# Antibody Fv designs against a bacterial TfoX N-terminal domain-containing protein

A loop tyrosine is the landmark of this site on the target, a bacterial TfoX N-terminal domain-containing protein. Both the heavy chain (HC) and light chain (LC) of the starting Fv reach it. All structures and binding changes described here are computed predictions, and none has been measured.

Target sequence: MSSDPGFLEYVLDQLAMGPELEHKRLFGEYGLWLDGRIVALVCDDQLLVKPTDAGRELLGGAPPEVPPYPEARGWLLVEDLDDGEALRRLLRGTAAALPVAKGRKTRR

Starting Fv: VH: QVQLVQSGAEVKKPGASVKVSCKASGYTFTKDFIHWVRQAPGQGLEWMGYIDPENGETKYNEKFRGKATMTSDTSASTAYMELSSLRSDDTAVYYCARSARINPGIDYWGQGTTVTVSS VL: DIVMTQSPSTLSASVGDRVTITCKASQDVDDLLAWYQQKPGKAPKLLISDVDNLESGVPSRFSGSGSGTEFTLTISSLQPDDFATYFCQQGYDEPLTFGQGTKLEIK

Predicted starting complex, target first:
């Protein structure tokens, strides 16, 4: 089954980004959006961040990569959830590294 | 190998009901979602909803609420969709199909079941 | 409901041509977009997930691009086997919705 709701709550509490970070159920797991861009998944009680070179650098260069489903590209596994400031930098750095769609708008 | 095998074609009269089966093999049936998608003659694809076989939870496209009922039997690795109060515009091919968690793509499809509703 | 609009509705091209099919979403669907191929009398086949993630066994001449509200499927060098109808599908919000389809005819 999907991630424990308590794990999602812990991740959101550590991030402490309020309405800036949106979350939504996504096929029994959770997606996290920043500025209308998916930046992370919460699945199998893990925080997986969308792979970018900026995200890899912020996680020390070679974080573990875990595919969220079979045949998917690996996403960056965050092993240390206790440093909220580092997590916020990671998600904001990831969002900044993603392509901007024409007409893209912040989800609210 | 993943396979979804659907029950055979049906010819029904208006007002009748039909129950289409979808037998899964080649994977753990309760791990993934089963979707139902319809395709009317000469038209595109319409998502009808899905069932989570692990717990029986369903989500329906509101267009099909009250028309379609989705169930599953985990002991038989089989999903079902029942259409009630059939009308001629329910004539279509009905597909069952699987998706993995968190995957927006629907990766394995049954062969389709043609339901024809005519007087 | 998120409306997915494909263009063109029908496309005629020759073997060896490069073709593109466009899919527009009525609102931002991020990169939660898939492409399917359907041949007459057959079920749809998933070609691409997450805009550009090619499914196993799909020829490399297929590629996808785009984000947000506008997406393309490209076939770099058409083969006879590519005659089919193509659908895009968003997975961002329920109900899941498909484009109306693009019929690719090979001449």
């Amino acid at each position: 089954m999907s991630s424990d709701p308590g794990f999602l709550e812990y991740v959101l509490d550590q991030l402490a980004m309020g309405p800036e970070l949106e979350h939504k159920r996504l096929f029994g797991e959770y997606g996290l959006w920043l500025d209308g861009r998916i930046v992370a998944l919460v699945c199998d009680d893990q925080l997986l961040v969308k792979p970018t070179d900026a995200g890899r650098e912020l996680l020390g260069g070679a974080p573990p990569e875990v595919p969220p489903y079979p045949e998917a590209r690996g996403w960056l596994l965050v092993e240390d959830l206790d440093d909220g400031e580092a997590l916020r930098r990671l998600l904001r750095g990831t969002a900044a590294a993603l392509p901007v769609a024409k007409g893209r708008k912040t989800r609210r | 190998q993943v396979q979804l095998v659907q029950s055979g074609a049906e010819v029904k009269k208006p007002g009748a009901s039909v129950k289409v089966s979808c037998k899964a093999s080649g994977y753990t049936f309760t791990k993934d979602f089963i979707h139902w998608v319809r395709q009317a003659p000469g038209q595109g694809l319409e998502w009808m909803g899905y069932i989570d076989p692990e717990n029986g939870e369903t989500k329906y496209n509101e267009k099909f609420r009250g028309k379609a009922t989705m169930t599953s039997d985990t002991s038989a690795s089989t999903a079902y969709m029942e259409l009630s109060s059939l009308r001629s515009d329910d004539t279509a091919v009905y597909y069952c199909a699987r998706s993995a968690r968190i995957n927006p793509g629907i990766d394995y499809w049954g062969q389709g079941t043609t339901v024809t509703v005519s007087s | 409901d998120i409306v997915m609009t494909q263009s063109p509705s029908t496309l005629s091209a020759s073997v060896g041509d490069r073709v593109t099919i466009t899919c527009k979403a009525s609102q931002d669907v991020d990169d939660l977009l898939a492409w399917y191929q359907q041949k007459p009398g057959k079920a749809p086949k998933l070609l691409i997930s997450d805009v550009d993630n090619l499914e196993s066994g799909v020829p490399s001449r297929f590629s996808g691009s785009g984000s947000g509200t506008e997406f393309t499927l490209t076939i770099s060098s058409l083969q006879p086997d590519d005659f089919a109808t193509y659908f895009c599908q968003q997975g961002y919000d329920e109900p899941l919705t498909f484009g109306q389809g693009t019929k690719l005819e090979i001449k």

Numbering runs sequentially along each chain rather than following an antibody scheme. The landmark, target Y69, meets HC A100, I102 and N103 and hydrogen-bonds to LC S49 and D50. Target F27 lies against HC F33 and LC L96, while LC aspartates pair with target K24, K50 and R104.

## The heavy-chain periphery

The first design changes I to L at HC position 106, and is predicted to bind about as well as the starting Fv. Neither isomer makes a lasting target contact from this CDR-H3 position. HC R101 gains a backbone hydrogen bond with target G28 and HC I102 reaches target C43, but the starting Fv remains the current lead.

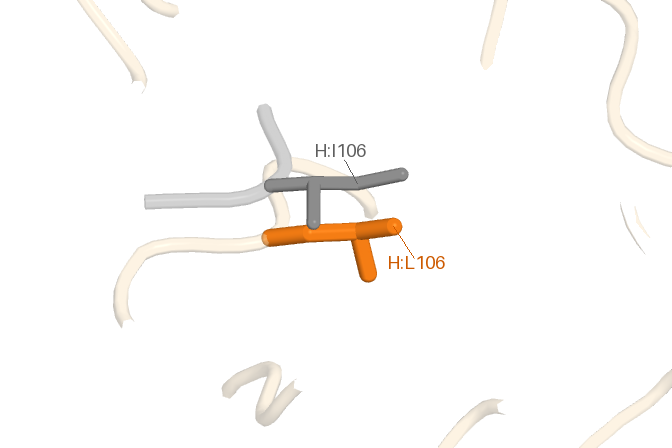
I to L at HC position 106, with no target residue near enough to draw; close-ups show old side chains in gray, new ones in orange and target residues in blue. These views use one predicted model apiece and draw its polar contacts as dashes; the text goes by what most predictions agree on, which may be fewer bonds.

The predicted effect of E to T at HC position 57 is neutral. This CDR-H2 glutamate only grazes target R25, and threonine has no consistent partner, so the charge seems to contribute little in this background. The mutation is dropped.

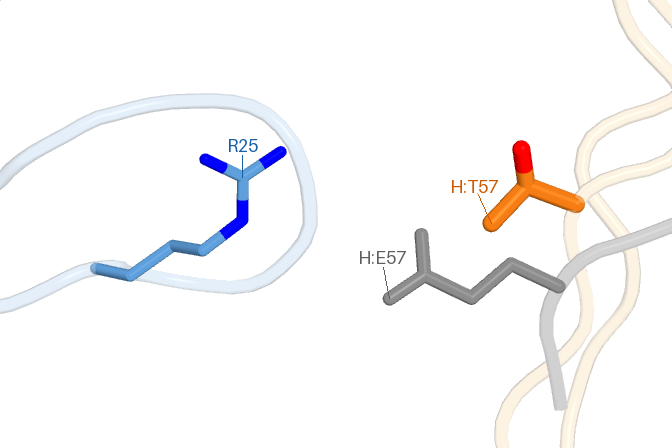
E to T at HC position 57, with target R25.

In the modelled complex, the design with D to S at HC position 107 binds more favorably than the current lead, and replaces it. Neither residue holds a target contact from this end of CDR-H3. Elsewhere, LC D28 gains a hydrogen bond to the backbone of target K102, and LC Y92 packs against and hydrogen-bonds to target R104. The benefit is presumably indirect.

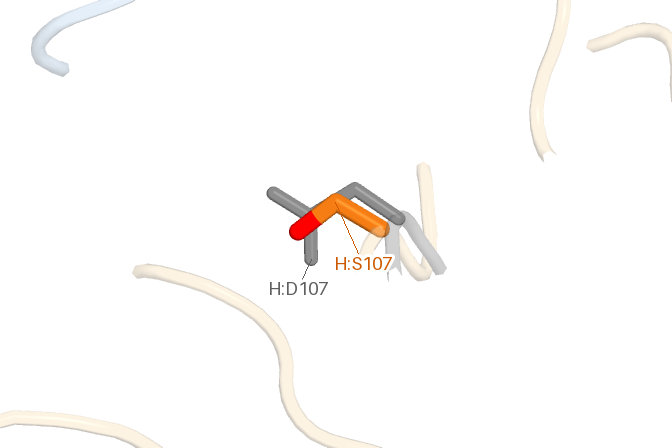
D to S at HC position 107, with no target residue near enough to draw.

## The light-chain face and the middle of CDR-H3

Following D to Y at LC position 31, the Fv is predicted to bind more strongly. This CDR-L1 position trades a salt bridge with target K50 for packing against target I38 and W75. Covering those hydrophobic side chains with a broad ring appears to be worth more than the charge pair. This design becomes the current lead.

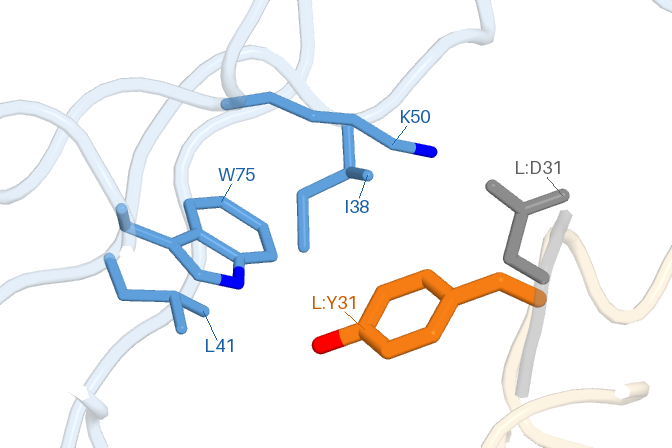
D to Y at LC position 31, with target I38, L41, K50 and W75.

Built from the current lead, the design with G to L at LC position 91 is the weaker predicted binder. The CDR-L3 glycine only brushes target L26 and F27. Leucine packs against that phenylalanine, but the backbone hydrogen bond between HC I102 and target F27 gives way to one between HC R101 and target G28. The added bulk may shift the target loop against CDR-H3. Glycine stays.

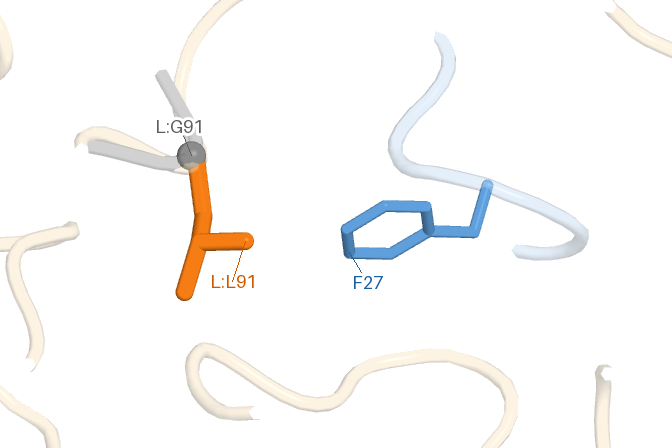
G to L at LC position 91, with target F27.

The computed effect of N to H at HC position 103 is positive. Asparagine already rests against target Y69 from CDR-H3; histidine keeps that packing and adds a hydrogen bond, as a polar ring can. Meanwhile, LC Y92 replaces LC D30 as the hydrogen-bond partner of target W33, and LC L32 loses its packing against target L26. The mutation is carried forward.

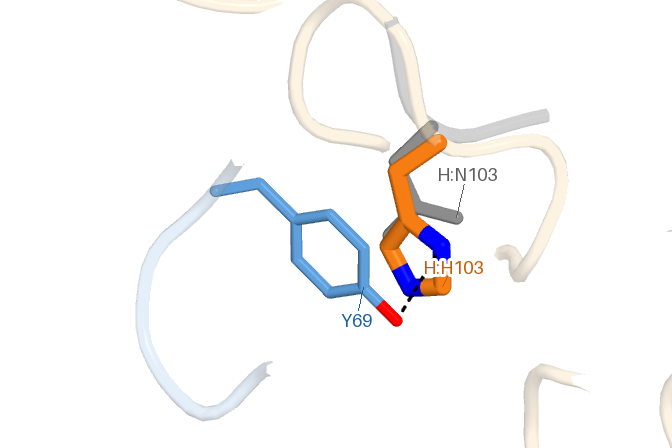
N to H at HC position 103, with target Y69.

Modelled with the target, the design with Y to I at LC position 31 binds far less favorably than the current lead. Packing against target I38 and W75 dwindles to glancing contact with target I38 and K50, and HC I102 loses its backbone bond to target F27. Hydrophobicity alone seems insufficient: the short, branched isoleucine probably lacks the ring's reach and flat surface. Tyrosine stays.

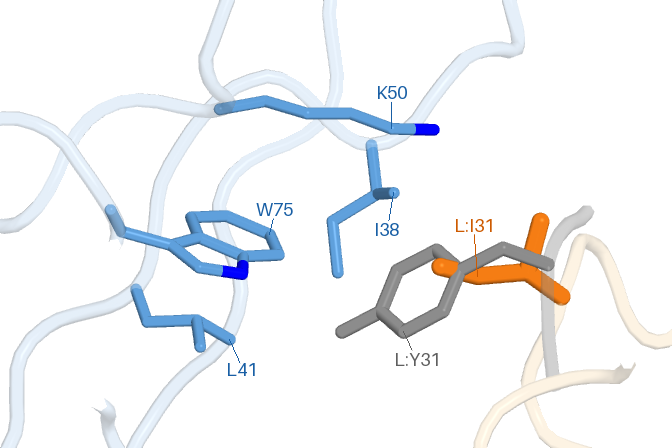
Y to I at LC position 31, with target I38, L41, K50 and W75.

After I to V at HC position 102, the Fv is expected to bind more weakly. This CDR-H3 isoleucine nestles among target L26, E29, L41, P68 and Y69. Valine keeps the backbone bond to target F27 but packs only against target E29, suggesting that one carbon fewer leaves the pocket underfilled. Isoleucine is retained.

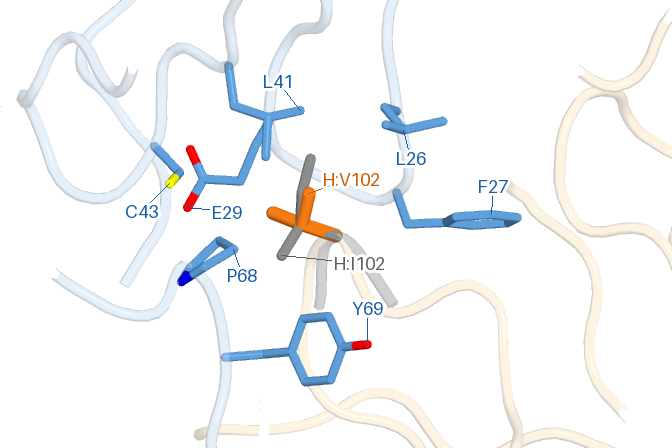
I to V at HC position 102, with target L26, F27, E29, L41, C43, P68 and Y69.

Changing S to V at LC position 49 in the current lead gives a much weaker predicted binder. This framework serine hydrogen-bonds to target Y69, whereas valine can only pack against it. The backbone bond from HC I102 to target F27 also disappears, as do the links from LC D28 to target R37 and K102. The missing hydroxyl, the extra bulk or both may be responsible. Serine stays.

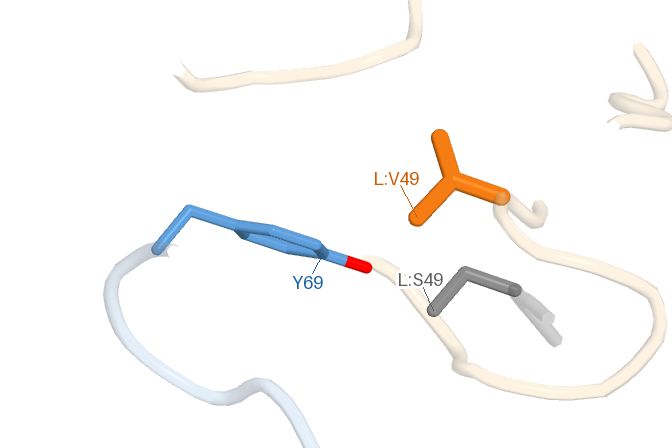
S to V at LC position 49, with target Y69.

## Loop positions behind the contact surface

The predicted effect of P to A at LC position 95 is positive. Neither residue engages the target steadily, but the CDR-L3 neighbor LC E94 now packs against target L26 and hydrogen-bonds to the backbone of target F27. HC E54 gains a hydrogen bond to target S2, while LC D93 loses its salt bridge with target K24. Removing proline's backbone constraint may let the loop settle differently. Alanine joins the current lead.

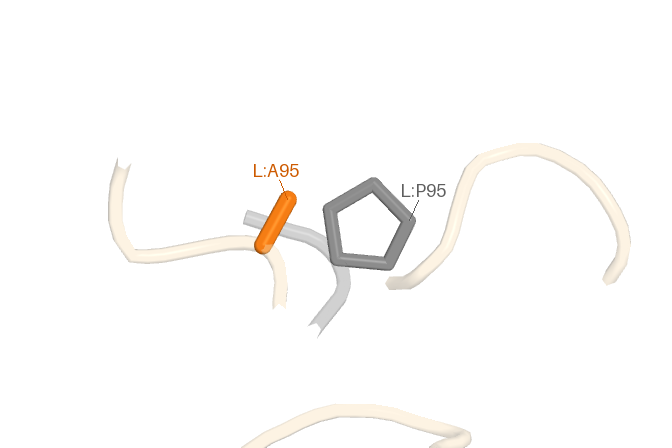
P to A at LC position 95, with no target residue near enough to draw.

Modelled in this new background, the design with I to L at HC position 106 binds about as favorably as the current lead. The position still has no stable target partner. HC A100 packing and the HC H103 hydrogen bond, both seen in earlier designs, reappear at target Y69 without a clear benefit. The current lead is unchanged.

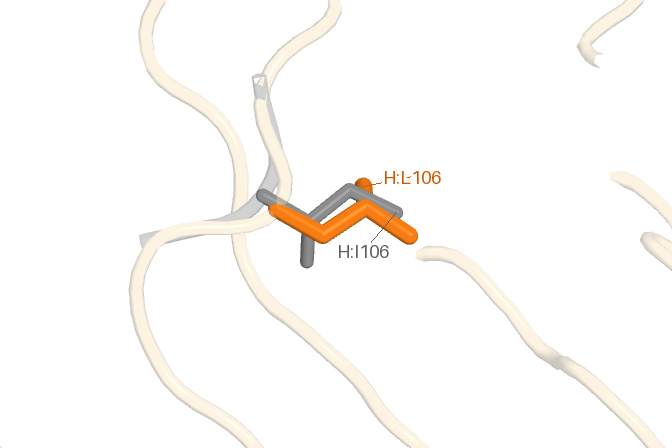
I to L at HC position 106, with no target residue near enough to draw.

Following I to L at HC position 106 together with L to F at LC position 33, in CDR-L1, the Fv is predicted to bind more strongly. Neither position holds a target contact before or after. The same contacts with target Y69 return, LC D93 regains its salt bridge with target K24, and LC Y31 loses packing against target K50. Since the HC mutation alone is neutral, LC F33 seems to matter, perhaps through internal packing, but whether it needs HC L106 is untested. Both are kept.

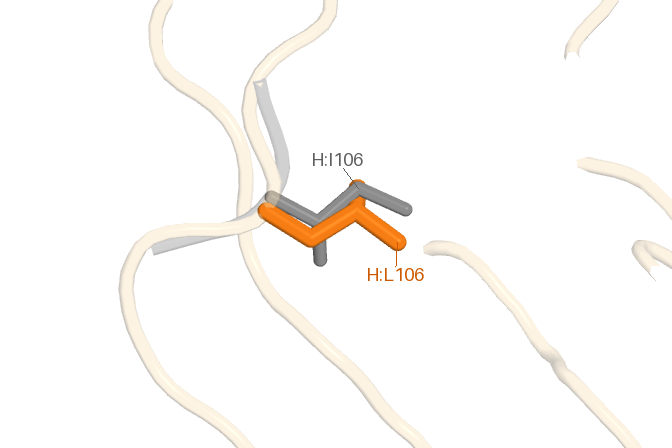
I to L at HC position 106 in the paired design, with no target residue near enough to draw.

## Along the target's Y69 and F27 loops

Made from the current lead, the design with H to F at HC position 103 is the weaker predicted binder. Phenylalanine preserves packing against target Y69 but cannot form the hydrogen bond. Asparagine also only packs here, so histidine's advantage over both plausibly comes from combining the two interactions. Histidine stays.

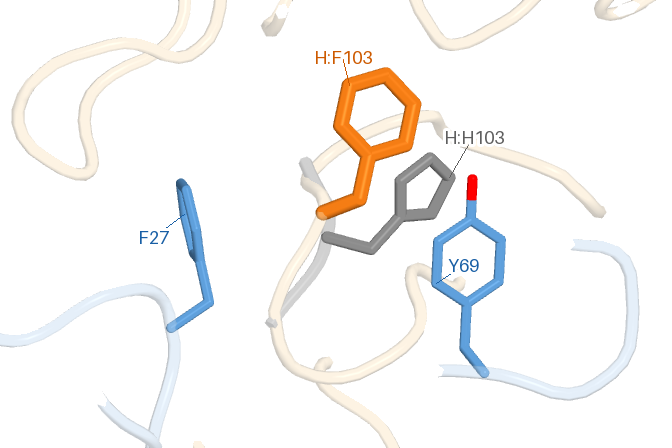
H to F at HC position 103, with target F27 and Y69.

The computed effect of S to N at LC position 56 is neutral. Both polar side chains merely skim target E71 from CDR-L2, which suggests little is at stake in this exchange. Serine is retained.

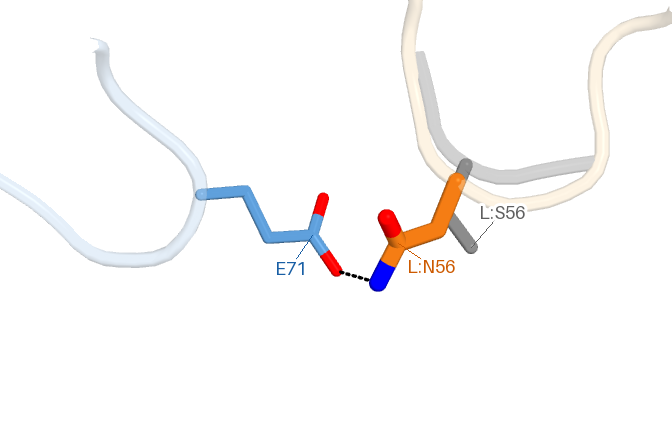
S to N at LC position 56, with target E71.

In the modelled complex, the design with G to I at LC position 91 binds far less favorably than the current lead. Like glycine, isoleucine makes only marginal contact with target F27. The CDR-H3 backbone bond switches as it does with leucine, HC F33 loses packing against target G28, and HC H103 loses its hydrogen bond to target Y69. Both substitutions suggest tight space or a backbone shape suited to glycine, which stays.

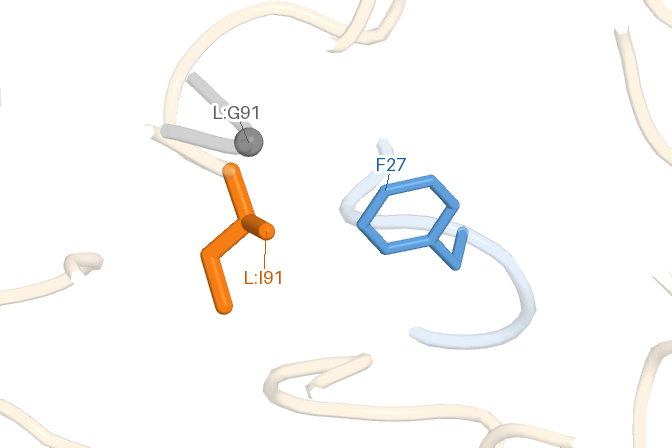
G to I at LC position 91, with target F27.

## The interface as a whole

The best design overall is the one produced by the paired mutation. It carries HC H103, L106 and S107 with LC Y31, F33 and A95. It is predicted to bind far better than the starting Fv, and its interface is modelled with confidence.

Final Fv: VH: QVQLVQSGAEVKKPGASVKVSCKASGYTFTKDFIHWVRQAPGQGLEWMGYIDPENGETKYNEKFRGKATMTSDTSASTAYMELSSLRSDDTAVYYCARSARIHPGLSYWGQGTTVTVSS VL: DIVMTQSPSTLSASVGDRVTITCKASQDVDYLFAWYQQKPGKAPKLLISDVDNLESGVPSRFSGSGSGTEFTLTISSLQPDDFATYFCQQGYDEALTFGQGTKLEIK

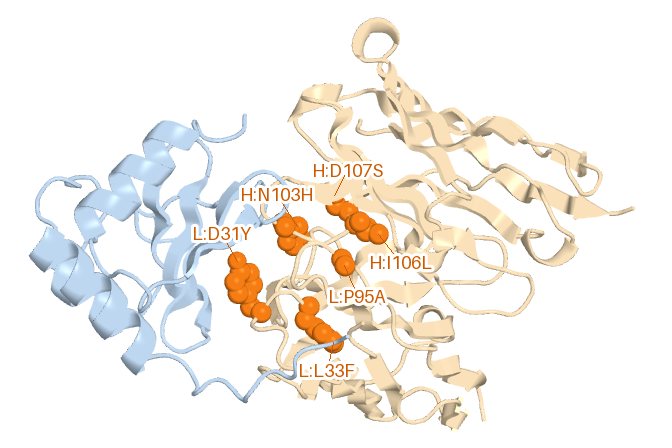
The final complex, with the target in pale blue, the Fv in pale orange and side chains that differ from the start as orange spheres.

Around target Y69, the predictions favor a pocket-filling isoleucine at HC 102, a hydrogen-bonding ring at HC 103 and a small hydroxyl side chain at LC 49. They also favor tyrosine at LC 31 over target I38 and W75, and glycine at LC 91 beside target F27. Acidic LC D28, D30, D52 and D93 pair with the target's basic residues, although no mutation tests them directly. Behind the contacts, the preferred residues are HC S107, LC A95 and LC F33 together with HC L106.

The predictions argue against bulk at LC 91, shortening HC 102, replacing the LC 31 ring with a short side chain, and exchanging hydrogen bonds to target Y69 for purely hydrophobic contact.